Scientist: A phenylalanine in the target, an ASCH domain-containing protein from the Microgenomates group, meets this 70-residue minibinder through a backbone hydrogen bond.

The target sequence is MIRHLAIFDQETVKRIFEGKKKTEGRFSKNKIPPFGKASRGDTVLVKVSGEKIVGQFTVDRVIYYDHPTSIELDGIKKKYGKELALPKTFWLDHEKVNYVTLMFIGAVTKFIIPPQIAKRDLRPWVVLG

The starting binder is MTPAERRLANYLQQAKDIARILVEEDGMSPEEATEDALDHISSANDDVTPASVRYMRPELREYLRELAAQ

Modelled complex:
Amino acid sequence: MIRHLAIFDQETVKRIFEGKKKTEGRFSKNKIPPFGKASRGDTVLVKVSGEKIVGQFTVDRVIYYDHPTSIELDGIKKKYGKELALPKTFWLDHEKVNYVTLMFIGAVTKFIIPPQIAKRDLRPWVVLG
Amino acid sequence: MTPAERRLANYLQQAKDIARILVEEDGMSPEEATEDALDHISSANDDVTPASVRYMRPELREYLRELAAQ
């Protein structure tokens, strides 16, 4: 079981805590976290940009695509596109999407007292261990 | 400054911080660090456009060049 620290915008955090967002997706050109690093049972500490850690969720399931085909990307868009909120142009052209991580959100916990994390990594997704 | 301009400035600062860590701690070349930092920002933020990336890339290159000269 590994812990992660990730930055989300306030609207996304609200949807996670309200149970309205069940899937988090990360798309990249290069192999960067969380690709290949997240597993079922991991915990993601949720940080709002410029603020403290406000909660966490568990990962119920993870799906990886390594260099997905256009058919696979279309399938992801059709099934998850509205929840992922990616711009239309993302799906049409721009930068190759070579690595996809889909994480299914399990148990959600909102913190009253934010935990202290000593590591000061500025990356939007950090594997803590 | 507009809210969009403020967001872009924040993304650029985050990208600079990431790229510095990649070079200094991970030993990544400046060119690789530039592209990975942009990838991190794009992956995490759905309002990062190709125009934003085209703007940020030379700024990151210059930042890393200046850092290496220190």

How are the variants compared?

Colleague: Each trial makes a replacement in the reference, the best design so far, and is judged against it. Every structure and outcome is a computed prediction, with no experiment to confirm it. At the start, binder helix 2 lies along target Phe27 to Ile32 and reaches Pro124, while helix 1 meets target Leu122 to Pro124.

Scientist: What does Asp39Ser do in helix 2?

Colleague: Asp39 rests against target Ser28, Lys29, Asn30 and Ile32, and hydrogen-bonds to the backbone of Lys29 and Asn30. Serine is expected to hurt. The variant has no reliable placement, perhaps because a shorter, neutral side chain holds that loop less well.

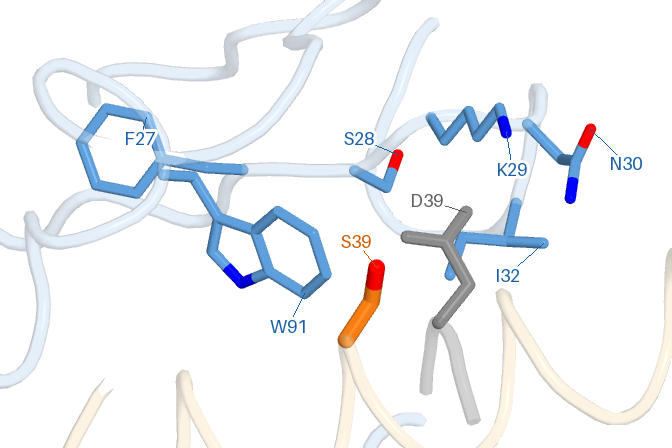
Asp39Ser is shown near target Lys29 and Asn30, with the old side chain gray, the new one orange and target residues blue. Throughout, dashed lines are the polar contacts of just the one model drawn; the discussion ignores those that don't recur across predictions.

Scientist: And its neighbor, His40Ile?

Colleague: His40 lies against target Ile32 and Pro124. Isoleucine underperforms in silico, leaving the binding arrangement uncertain. Although both partners are nonpolar, a flat ring may fit them better than a branched chain.

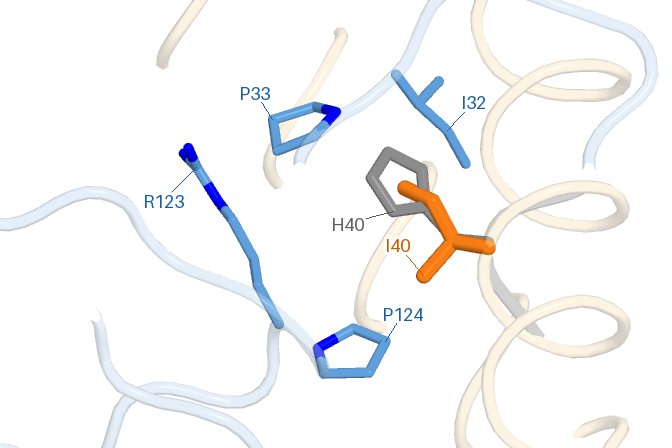
His40Ile is shown with target Ile32, Arg123 and Pro124.

Scientist: What about Ser43Ile, further along that helix?

Colleague: Ser43 hydrogen-bonds to the backbone of target Phe27. Predicted binding is sharply reduced, and no dependable complex emerges. Isoleucine has no hydroxyl for that bond, and its bulk probably crowds the strand.

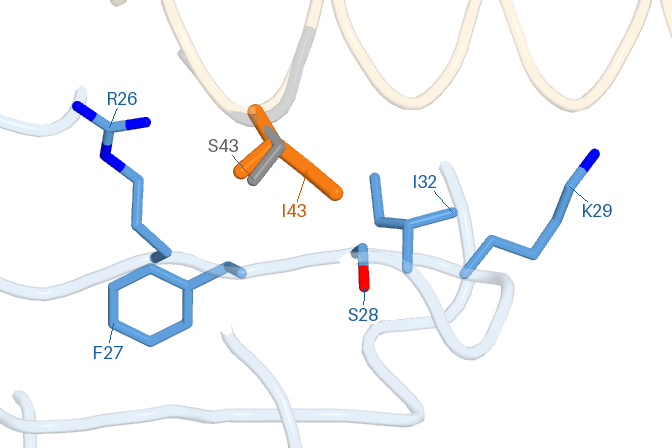
Ser43Ile is laid onto the earlier design's pose beside target Arg26, Phe27 and Ser28.

Scientist: How does Asp46Pro fare in the loop after helix 2?

Colleague: Asp46 touches target Pro87. Proline is expected to help, and this variant becomes the reference. Pro46 contacts target Leu86 as well as Pro87. Its nonpolar ring plausibly suits that patch better than a charge, and it may also steady the binder's loop.

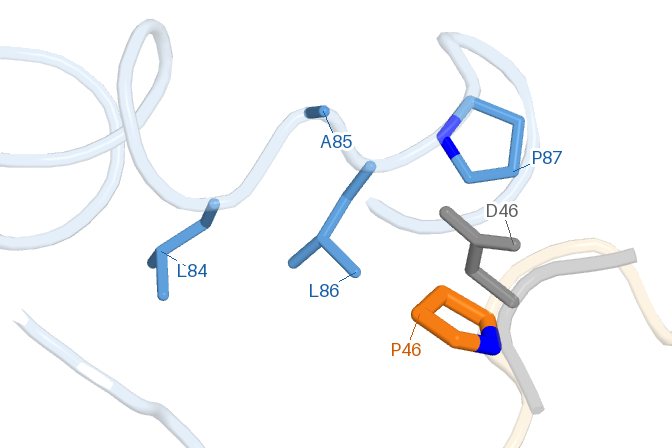
Asp46Pro appears beside target Leu86 and Pro87.

Scientist: With Pro46 in place, what does Asp39Ser do?

Colleague: Here Asp39 touches target Ser28, Lys29 and Ile32, still bonding to the backbone of Lys29 and Asn30. Predicted binding is essentially unchanged, so the reference keeps aspartate. Ser39 bonds to the Asn30 backbone and sits against Asn30 and Ile32. Since the same replacement hurts in the starting design, Pro46 may make a reduced hold on this loop tolerable.

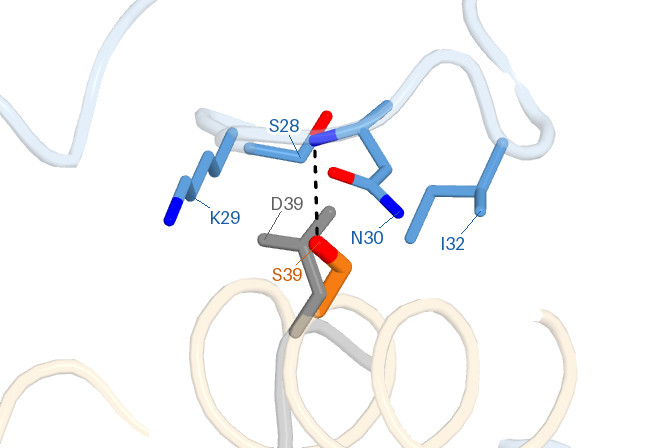
Asp39Ser is drawn with target Ser28, Lys29, Asn30 and Ile32.

Scientist: What happens with Ser43Asp?

Colleague: Ser43 still bonds to the target's Phe27 backbone. Aspartate underperforms badly in silico, and the binder cannot be placed with confidence. Polarity alone seems insufficient, as a larger, charged group may fit poorly so near the strand.

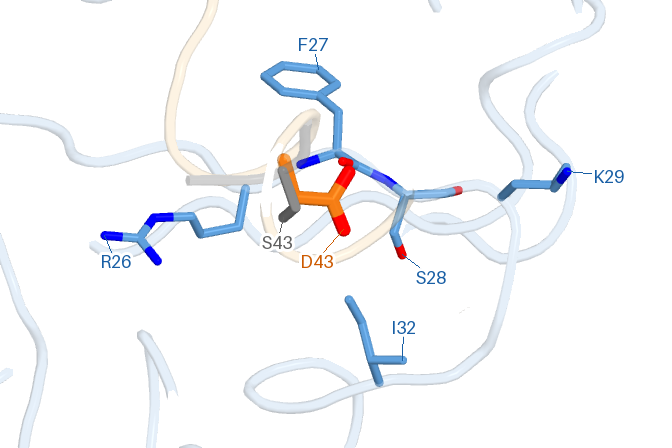
Ser43Asp is laid onto the earlier design's pose near target Arg26, Phe27 and Ser28.

Scientist: And Asp39Gly?

Colleague: This removes the side chain that bonds to the backbone of target Lys29 and Asn30. Glycine is expected to hurt greatly, and it yields no trustworthy arrangement. Unlike serine, it offers no side-chain hydrogen bond, and its flexibility may also loosen helix 2.

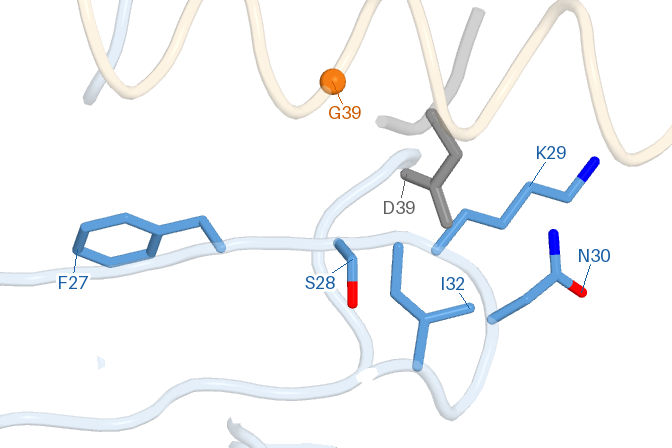
Asp39Gly is shown by target Lys29, Asn30 and Ile32.

Scientist: What does Ala44Lys do in helix 2?

Colleague: Ala44 sits against target Pro124. Predicted binding is reduced. Lysine only grazes target Ile7 and Pro124, although binder Ile21 gains contact with target Arg123, and binder Asp36 with target Ile32. A compact methyl group probably suits this nonpolar spot better than a long, charged chain.

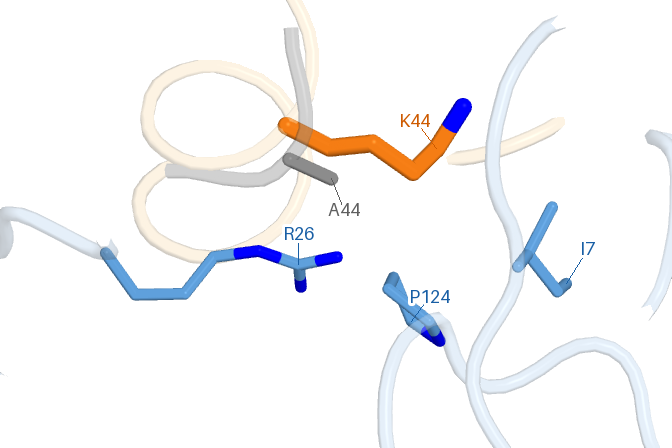
Ala44Lys appears with target Ile7, Arg26 and Pro124.

Scientist: Over in helix 1, what about Ile21Val?

Colleague: Ile21 leans on target Leu122. Valine performs about equally in silico, so isoleucine stays. The shorter chain hardly reaches Leu122, which suggests that this nonpolar contact contributes little.

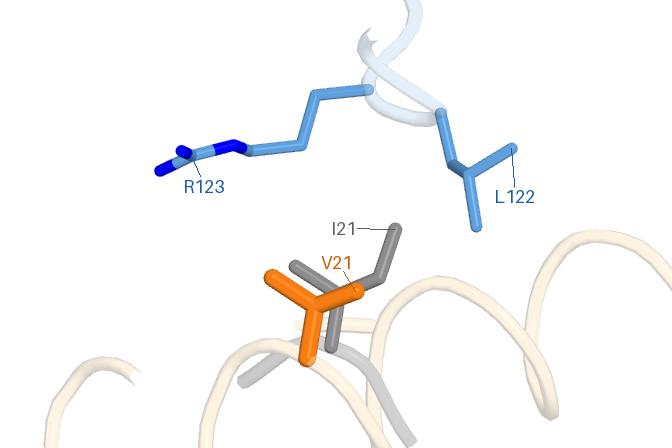
Ile21Val is drawn beside target Leu122 and Arg123.

Scientist: How does Ser43Ile fare in the reference carrying Pro46?

Colleague: Serine's partner remains the backbone of target Phe27. Predicted binding is again greatly reduced, with no reliable placement. Pro46 apparently cannot offset exchanging this small hydroxyl-bearing side chain for a bulky one.

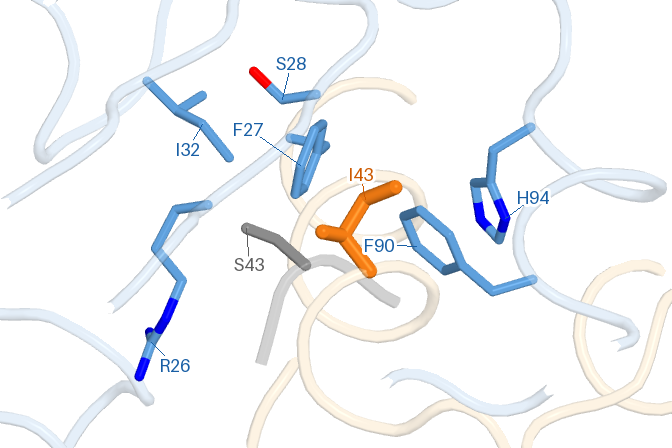
Ser43Ile is shown with target Phe27, Phe90 and His94.

Scientist: What about Asn45Phe in the binder's loop?

Colleague: Asn45 has no consistent contact with the target. Phenylalanine outperforms it by a wide margin in silico and joins Pro46 in the reference. The ring lies against target Ile7, Asp9 and Ser49. Binder Pro46 also gains target Phe90, while binder Asp39 loses target Ile32. The likely benefit is that a large ring covers additional surface, including nonpolar Ile7.

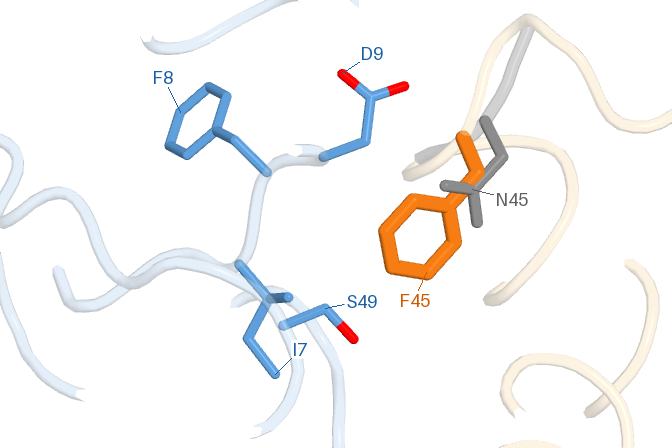
Asn45Phe appears among target Ile7, Phe8, Asp9 and Ser49.

Scientist: And Ile21Gln?

Colleague: Ile21 still touches target Leu122. Predicted binding is improved, and glutamine is carried forward. It rests against target Asp121 and hydrogen-bonds to both that residue and the Leu122 backbone. Those bonds seem to outweigh the contacts lost between binder Asp17 and target Leu122, and between binder Ile18 and target Pro124.

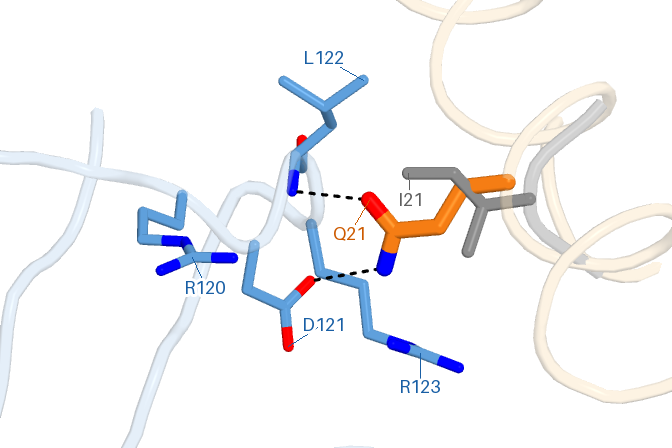
Ile21Gln is drawn with target Asp121, Leu122 and Arg123.

Scientist: What does Thr49Tyr do in the loop before helix 3?

Colleague: Thr49 just brushes target Asp93. Tyrosine is expected to make little difference, so the reference keeps threonine. Tyr49 touches and hydrogen-bonds to target Thr89. Binder Ile18 and Pro50 gain target Leu122 and His94, respectively, and binder Glu35 forms a salt bridge with target Lys29, while binder Pro46 loses target Phe90. The contacts don't explain why these additions bring no gain.

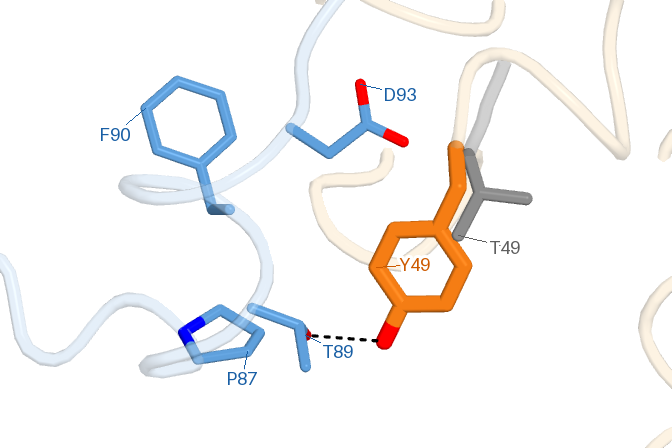
Thr49Tyr is shown near target Thr89, Phe90 and Asp93.

Scientist: How about Gln21Glu?

Colleague: Gln21 bonds to target Asp121 and the Leu122 backbone. Glutamate is expected to hurt. It keeps the backbone bond and forms a salt bridge with target Arg123, and binder Asp17 regains target Leu122. However, it puts a negative charge beside Asp121, and repulsion in place of a hydrogen bond probably outweighs those gains.

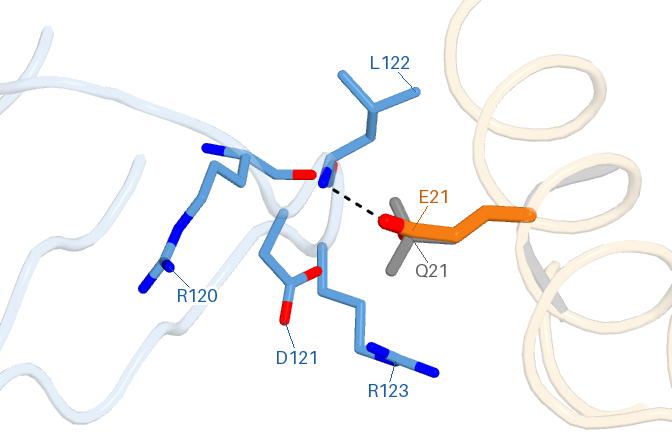
Gln21Glu appears beside target Asp121, Leu122 and Arg123.

Scientist: And Gln21Asn?

Colleague: Glutamine's amide reaches target Asp121 and the Leu122 backbone. Asparagine underperforms in silico. It touches Leu122 but makes neither bond, and binder Asp26 loses its salt bridge with target Arg123, though binder Ile18 regains target Pro124. The same amide on a shorter chain apparently cannot reach its partners.

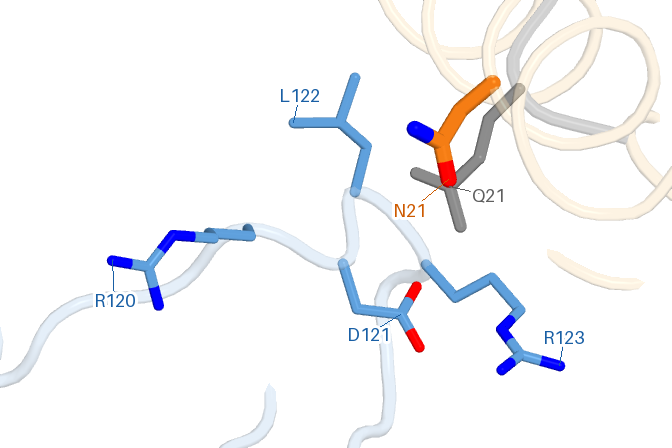
Gln21Asn is drawn near target Asp121, Leu122 and Arg123.

Scientist: What happens with Ser43Tyr?

Colleague: Serine's hydroxyl bonds to the backbone of target Phe27. With tyrosine, predicted binding is severely reduced and the complex is uncertain. Its hydroxyl sits at the far end of a large ring, so, as with isoleucine and aspartate, the likely trouble is a poor fit where serine meets the strand.

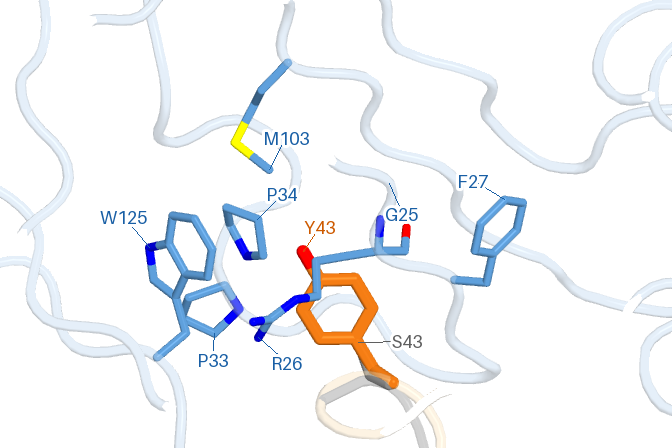
Ser43Tyr is shown with target Arg26, Phe27, Pro33 and Trp125.

Scientist: Which design ranks highest overall?

Colleague: The one combining Ile21Gln, Asn45Phe and Asp46Pro. It far outperforms the start in silico, and its interface is predicted with confidence.

Its sequence is MTPAERRLANYLQQAKDIARQLVEEDGMSPEEATEDALDHISSAFPDVTPASVRYMRPELREYLRELAAQ

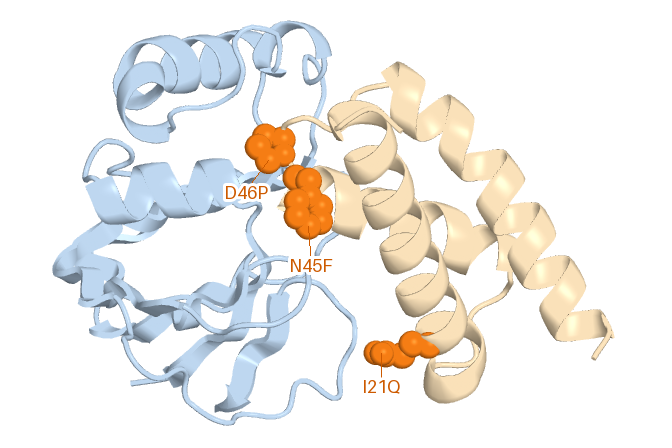
The final complex shows the target in pale blue and the binder in pale orange, with side chains that differ from the start as orange spheres.

Scientist: So what does this target want from a binder?

Colleague: The predictions favor polar side chains sized to reach the target's backbone, with nonpolar contacts nearby. In helix 2, that means serine at 43 for target Phe27 and aspartate at 39 for target Lys29 and Asn30, with serine tolerated at 39 only in the design carrying Pro46. Histidine at 40 and a small alanine at 44 suit the surface around target Pro124.

In the binder's loop, they favor phenylalanine at 45 against target Ile7 and Asp9, and proline at 46 against target Leu86, Pro87 and Phe90. In helix 1, position 21 does best with a neutral amide long enough to reach target Asp121 and the Leu122 backbone. They disfavor larger side chains at 43, glycine at 39, isoleucine at 40, lysine at 44, and exchanging Gln21 for an acid or a shorter amide.